Nanobody replacements against toxin CcdB

The target was toxin CcdB from Sphingomonas, with this sequence: MARFDVHLMPSGDLALDCQSDQLEYLASRFTVPLVPEDEIASRIAVLHPTFEVSGERLVMATHLSGAVPARVLGTAIASLKAHEYEIQRALDTLTGY

The starting nanobody, numbered sequentially rather than by an antibody scheme, was: QVQLQESGGGLVQAGGSLRLSCTTSGFTFSDYNLSWFRQAPGEEREFVGAINRTVRAAYYADSVKGRFTISRDNAKNTFYLQMNSLKTEDTAVYYCAAVRRNYRTGGVYDYWGQGTQVTVSS

All structures and outcomes were computed rather than measured, so every effect on binding is a prediction.

The first round tried N52H in the binder's CDR2. Asn52 lay against target Leu8 and Leu14 and hydrogen-bonded to the backbone of target Gly12. The replacement was predicted to weaken affinity, and the starting design stayed. His52 still touched both leucines but lost the hydrogen bond, suggesting that the compact amide reached the backbone in a way the ring could not.

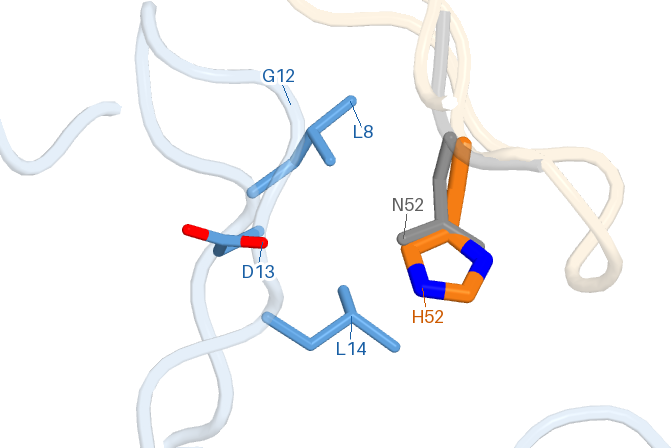
N52H beside target Leu8, Gly12 and Leu14, with the old side chain gray, the new one orange and target residues blue. In every panel, a dashed line is a polar contact in that particular model; the text follows the consensus of the predictions, so the two can differ.

Round 2 tried N33Y/R104N. Binder Asn33, in CDR1, hydrogen-bonded to target Asp13 and the Ser11 backbone, while Arg104, in CDR3, bonded to the backbone of target Leu64 and Ser65. The change seemed to hurt predicted binding badly and was dropped. The variant could not be placed reliably on the target. Tyrosine may have been too bulky for Asn33's close polar contacts, but either replacement could have been responsible.

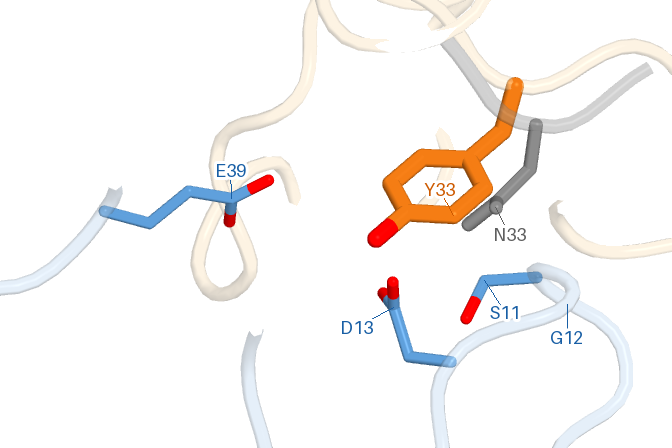
N33Y laid onto the earlier design's pose, near target Ser11, Gly12 and Asp13.

Round 3, N52Y/Y59N, changed binder Asn52, the partner of target Gly12, along with Tyr59, whose ring covered target Leu8, Met9, Pro10 and Gly74. This was predicted to be a poorer binder than the starting design. Its position was uncertain, although giving up both a backbone hydrogen bond and a broad aromatic contact offered a plausible explanation.

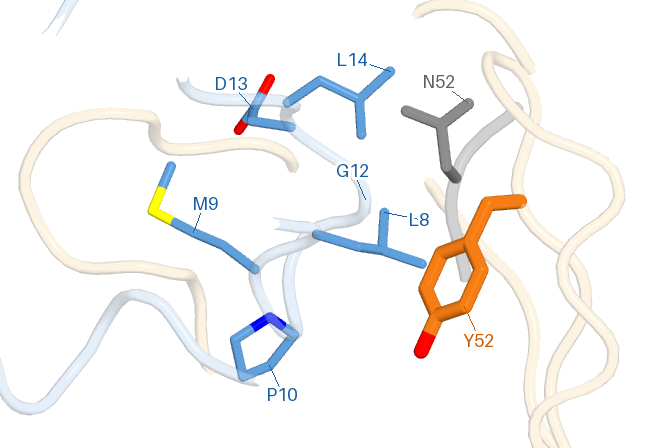
N52Y with target Leu8, Gly12 and Leu14.

Round 4 tested R53H/Y103F. Binder Arg53 formed salt bridges with target Asp13 and Glu39, and Tyr103 rested on target Asp13, Pro33, Val35 and Leu64. The modelled interface came out worse than the starting one, with no dependable arrangement to inspect. Histidine, shorter and mostly neutral, probably served the acidic residues less well, though the missing tyrosine hydroxyl may also have mattered.

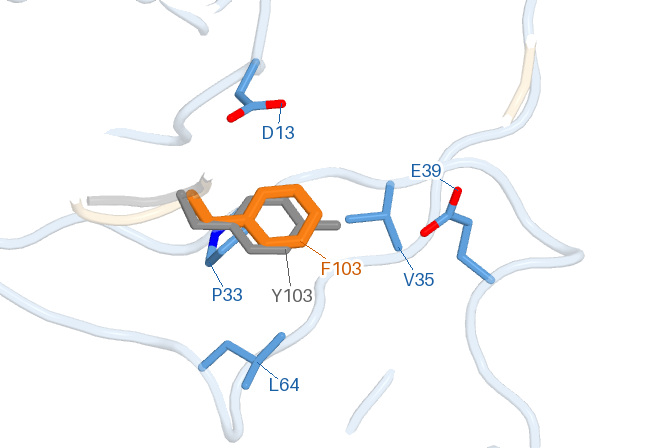
Y103F with target Asp13, Pro33, Val35 and Leu64.

In round 5, N33Y/Y59W enlarged binder Asn33, which bonded to target Ser11 and Asp13, and Tyr59, which lay across target Leu8 to Pro10. Predicted affinity fell sharply, and the pair was discarded. No trustworthy complex emerged. Both variants containing N33Y had fared badly, which hinted at crowding there without isolating it.

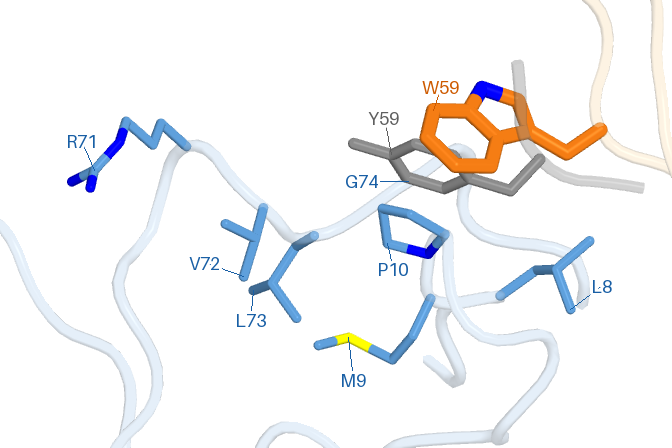
Y59W with target Leu8, Met9, Pro10 and Gly74.

Round 6 brought R53M/A58L. Binder Arg53 paired with target Asp13 and Glu39, whereas Ala58 only grazed target Leu8. The change appeared to do considerable harm to predicted binding, so the starting design remained. The binding geometry was unresolved. Methionine kept much of arginine's length but none of its charge, a possible cost alongside the extra bulk of leucine.

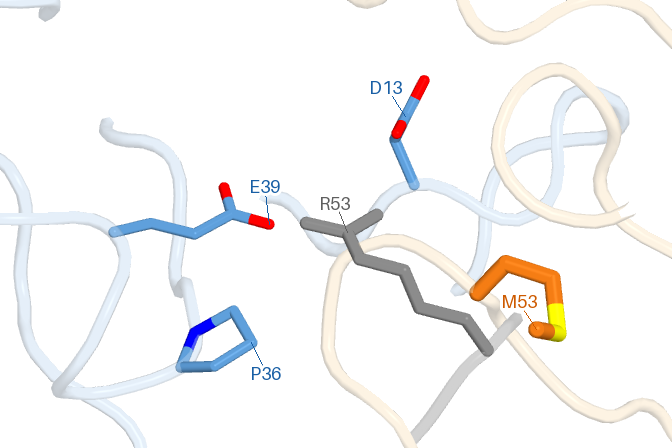
R53M with target Asp13, Pro36 and Glu39.

Round 7 tried R101F/N102Q in CDR3. Binder Arg101 scarcely reached target Asp13 and Glu39, while Asn102 touched target Ser11 and used its own backbone to hydrogen-bond to Ser11 and Asp13. The pair gave a better predicted binder and became the best design so far.

Phe101 settled against target Asp13, Pro33, Val35 and Leu64, and Gln102 kept the backbone bond to Asp13. Binder Tyr103 gave up target Val35 and Leu64 and gained Ala15. Target Glu39 gained a salt bridge from binder Arg100 and packing from binder Arg53. An aromatic ring on a largely hydrophobic patch seemed the likeliest benefit, though the two replacements were not tested separately.

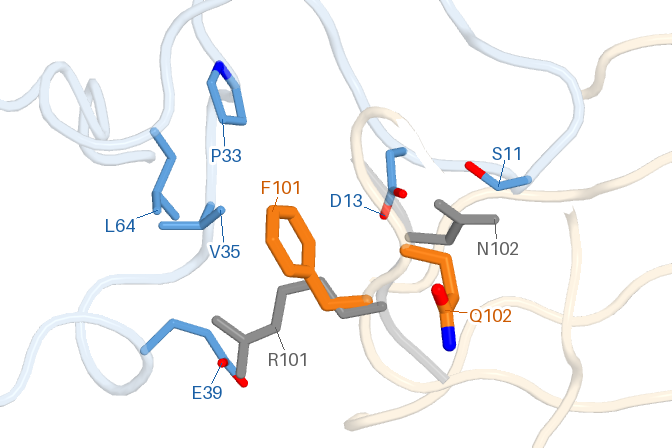
R101F/N102Q with target Ser11, Asp13, Pro33, Val35 and Leu64.

Round 8 added N52G/Y109R to that design. Binder Asn52 bonded to the target's Gly12 backbone and touched its Leu14, while Tyr109 brushed target Pro10 and Ser11. The computed interface was far worse than that of the best design so far, and its contacts could not be read reliably. Glycine removed the bonding side chain and may have loosened CDR2, while the part played by Arg109 was unknown.

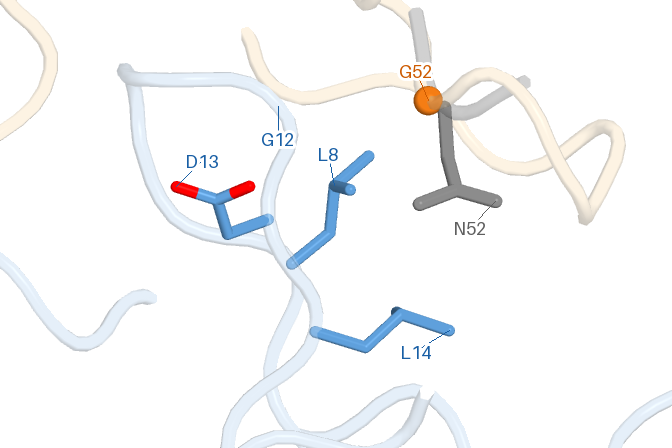
N52G with target Leu8, Gly12 and Leu14.

Round 9 tested A58M/Y103F. Binder Ala58 was marginally in contact with target Leu8. Tyr103 now lay against target Ala15, Thr31, Val32 and Pro33, hydrogen-bonding to Thr31 and, through its own backbone, to Asp13. Affinity was predicted to weaken, and neither replacement was kept.

Met58 still hardly met target Leu8. Phe103 retained the backbone bond but lost the hydrogen bond to target Thr31 and the contact with Val32. Elsewhere, binder Ser35 gained a bond to the target's Pro10 backbone, and binder Thr54 traded target Pro36 for Glu56 and Leu58. The tyrosine hydroxyl probably mattered, although methionine could have shared the blame.

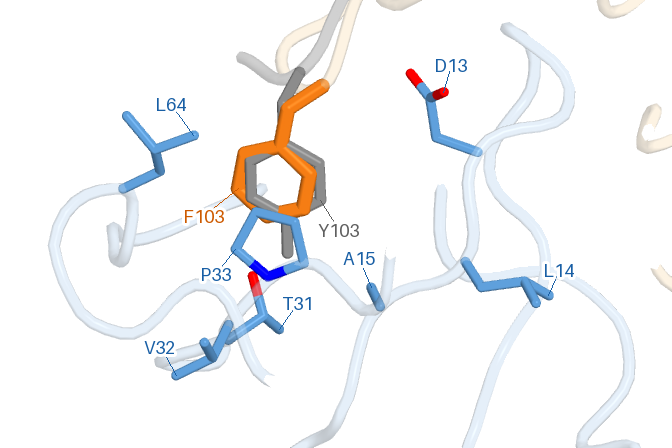
Y103F with target Ala15, Thr31, Val32 and Pro33.

Round 10 made the single replacement T54S, where binder Thr54 rested on target Pro36. The change seemed to help predicted binding and was carried forward with R101F/N102Q. The new serine only skimmed target Pro36, Glu56 and Leu58, and binder Arg53 lost its packing against target Glu39 while keeping the salt bridge. These contacts did not explain the gain. Removing a methyl group may simply have eased the fit of the loop.

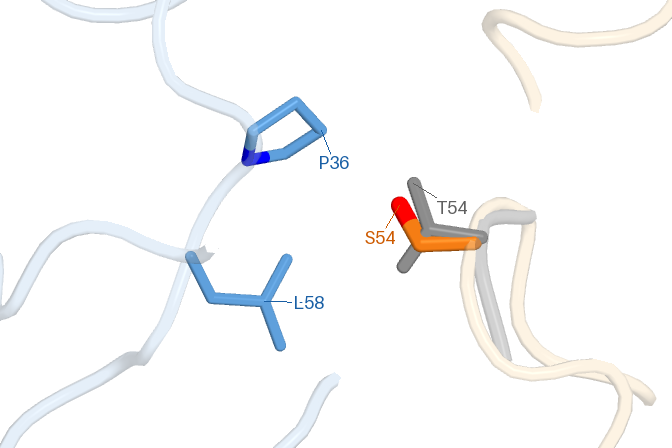
T54S with target Pro36 and Leu58.

Round 11 tried R53W/Q102S. Binder Arg53 lay on target Pro36 and paired with its Glu39, while Gln102 touched target Ser11 and made a backbone bond to Asp13. The result was expected to bind far more poorly than the best design so far, and no clear placement emerged. Serine could in principle still have made the backbone bond, whereas tryptophan could form no salt bridge, making the lost charge the stronger suspect.

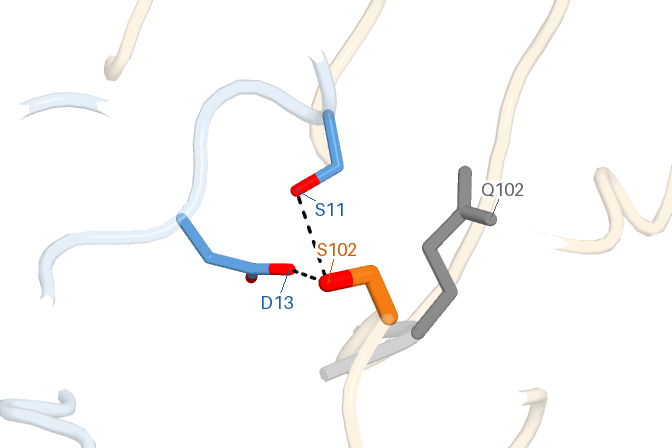
Q102S with target Ser11 and Asp13.

In round 12, A57K/A58S changed two neighbouring binder alanines. Ala57 nestled against target Leu8 and Ile77, and Ala58 lightly touched that same leucine. The modelled interface was much worse, and the pair was set aside. There was no reliable structure to consult, but a long, charged lysine seemed ill suited to a spot where a methyl group had met hydrophobic side chains.

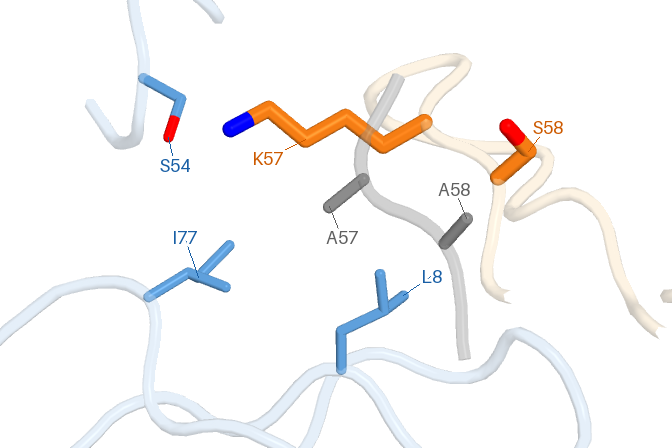
A57K/A58S with target Leu8, Ser54 and Ile77.

Round 13 tested S54L/F101T. Binder Ser54 sat at the fringe of target Pro36, Glu56 and Leu58, while Phe101 covered target Asp13, Pro33, Val35 and Leu64. Predicted affinity dropped steeply, so neither replacement was retained.

Leu54 packed against target Pro36, and Thr101 hydrogen-bonded to target Asp13 but left the hydrophobic patch. Binder Asn33 gained a bond to the target's Gly12 backbone, and binder Asp31 was no longer close to the like charge of target Asp38. These apparent gains probably could not repay the lost ring, the added bulk at position 54, or both.

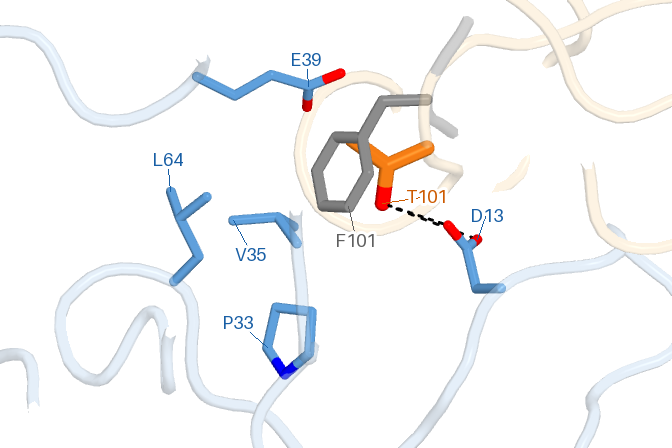
F101T with target Asp13, Pro33, Val35 and Leu64.

Round 14 brought V55M/Q102N. Binder Val55 fitted among target Leu14, Val53, Ser54 and Glu56, and Gln102 met target Ser11 and Asp13. The change appeared to damage predicted binding severely and was dropped. The complex was too uncertain to interpret. Since asparagine had occupied position 102 in the starting design, the likelier problem was a long methionine in a space suited to compact valine.

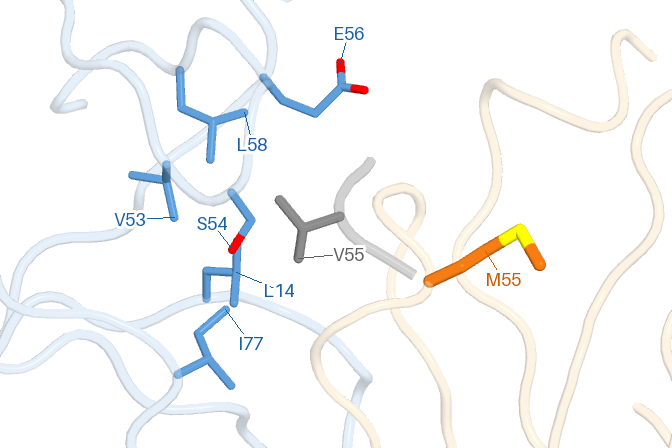
V55M laid onto the earlier design's pose, near target Leu14, Val53, Ser54 and Glu56.

Round 15 tried N33R/V99F. Binder Asn33 touched target Gly12 and bonded to Ser11 and Asp13 on either side, while Val99 just reached target Ser11. This was predicted to be a much poorer binder than the best design so far, and it had no well-defined position. Arginine might have looked attractive near an aspartate, but both new side chains were large and may have crowded this turn of the target.

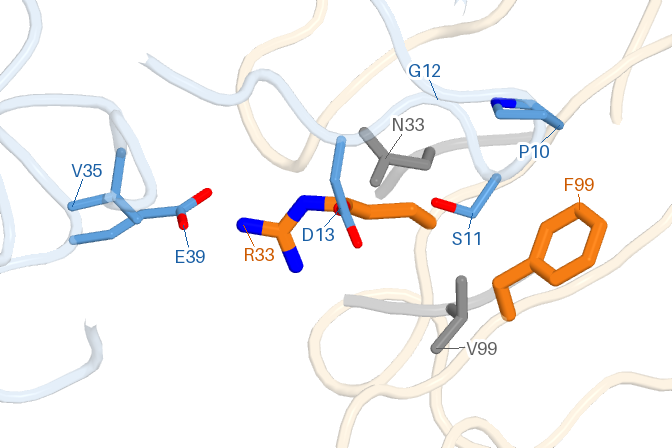
N33R/V99F with target Pro10, Ser11, Gly12 and Asp13.

Round 16 tested R100H/F101V. Binder Arg100 formed a salt bridge with target Glu39, and Phe101 covered the patch around target Pro33, Val35 and Leu64. The computed interface fell far below that of the best design so far. New contacts could not be assigned, but histidine probably weakened the charge pairing, and valine, though hydrophobic, may have been too short to span the patch.

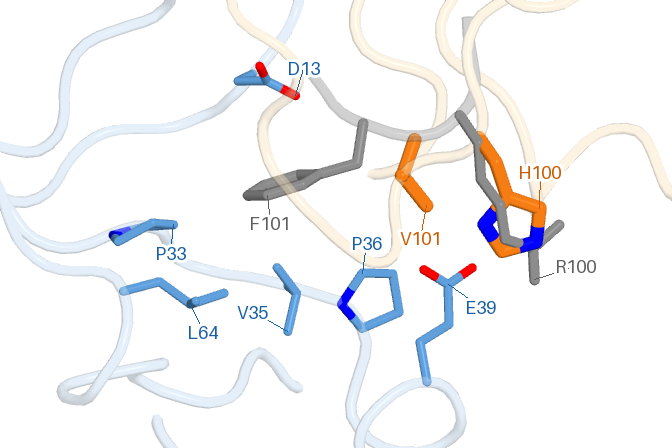
R100H/F101V with target Pro33, Val35, Glu39 and Leu64.

In round 17, R53H/S54Y changed binder Arg53, which engaged target Pro36 and Glu39, and binder Ser54, which skimmed target Pro36, Glu56 and Leu58. Affinity was predicted to weaken greatly, and the pair was rejected.

Tyr54 packed against target Leu14, Pro36 and Leu58 and bonded to the backbone of target Leu34, but His53 made no lasting contact. Binder Asn33 gained a bond to target Gly12, and Asn52 reached target Leu8, while binder Tyr103 lost its backbone bond to target Asp13 and its packing with Ala15. The new contacts apparently could not offset the lost salt bridge and the disturbance to CDR3.

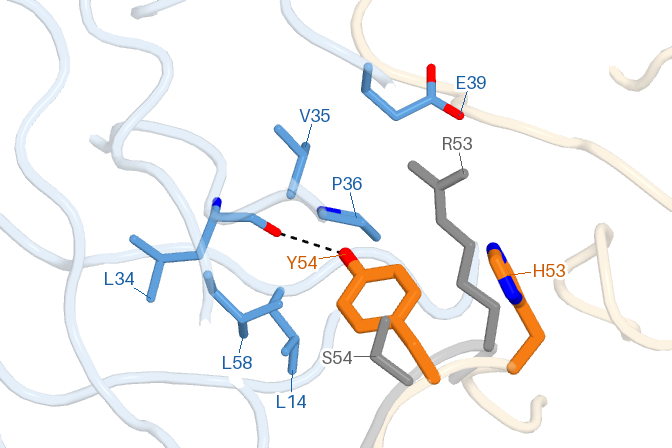
R53H/S54Y with target Leu14, Leu34, Pro36, Glu39 and Leu58.

Round 18 tried Q102N/T105G. Binder Gln102 touched target Ser11 and made a backbone bond to Asp13, whereas Thr105 had no consistent contact with the target. The change seemed to improve predicted binding, and this became the best design so far.

The restored Asn102 made backbone bonds to both target Ser11 and Asp13, and binder Arg53 again packed against target Glu39. Gly105 had no lasting contact either, but its flexibility may have helped CDR3 settle. Neither replacement could be credited alone, although the result strengthened the suspicion against V55M in round 14.

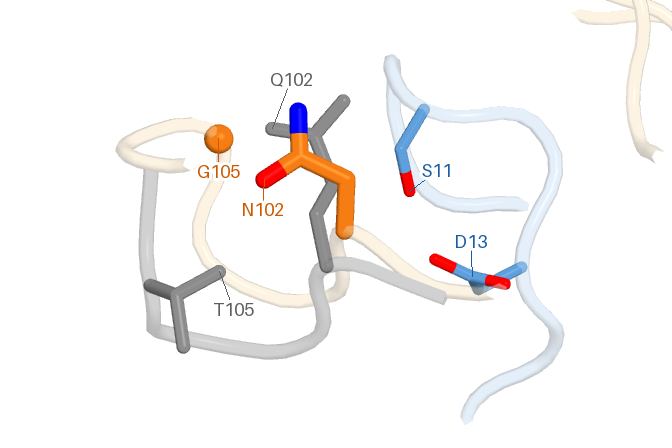
Q102N/T105G with target Ser11 and Asp13.

Round 19 tested Y59N/F101V. Binder Tyr59 covered target Leu8, Met9, Pro10 and Gly74 and bonded to the backbone of target Val72, while Phe101 lay on target Asp13, Pro33, Val35 and Leu64. The variant was predicted to be a far poorer binder and was not kept. It could not be positioned with confidence, plausibly because both CDR2 and CDR3 had lost a broad aromatic contact.

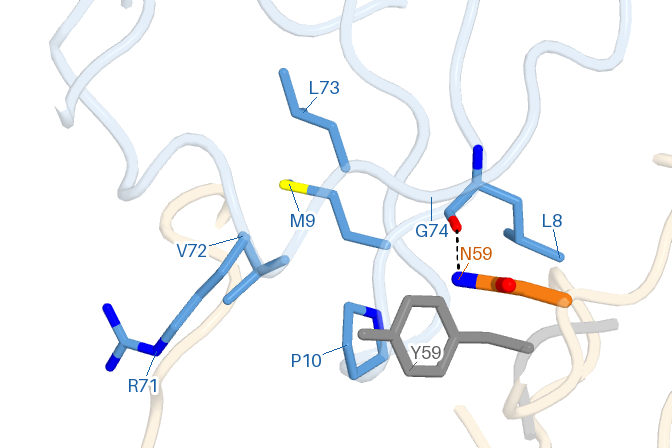
Y59N with target Leu8, Met9, Pro10, Val72 and Gly74.

The best design overall came from round 18 and carried T54S/R101F/T105G, with position 102 back at asparagine. Its interface was confidently modelled, and it was predicted to bind far better than the starting nanobody. Its sequence was: QVQLQESGGGLVQAGGSLRLSCTTSGFTFSDYNLSWFRQAPGEEREFVGAINRSVRAAYYADSVKGRFTISRDNAKNTFYLQMNSLKTEDTAVYYCAAVRFNYRGGGVYDYWGQGTQVTVSS

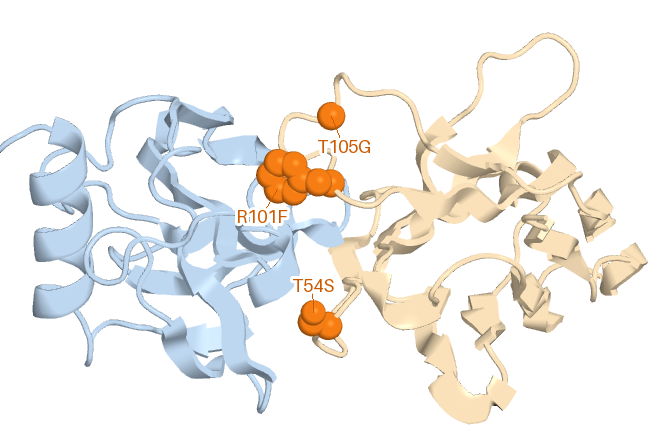
The final complex, with the target pale blue, the binder pale orange and the side chains that differ from the start as orange spheres.

Taken together, the predictions favoured a binder that held the target's Ser11 to Asp13 turn with hydrogen bonds and covered the hydrophobic surfaces around it. Compact asparagines at binder positions 33 and 52 supplied those bonds, together with the backbone of Asn102 and Tyr103. Aromatic rings supplied much of the cover: binder Tyr59 on target Leu8 to Pro10, Phe101 on target Pro33, Val35 and Leu64, and Tyr103 on target Ala15 and Pro33, with its hydroxyl available for Thr31. Arginines at binder positions 53 and 100 suited target Glu39, and Arg53 also reached target Asp38 in the final model.

The predictions also favoured small side chains in the binder's CDR2, with serine at 54, valine at 55 and alanine at 57, and they accommodated glycine at 105 in CDR3. They disfavoured variants that enlarged position 33, 54 or 55, replaced Asn52, put a charge at 57, removed Arg53 or Arg100, or gave up the ring at 59 or 101 or the hydroxyl at 103. Only N52H and T54S were tested alone, so the other preferences remained inferences from paired replacements.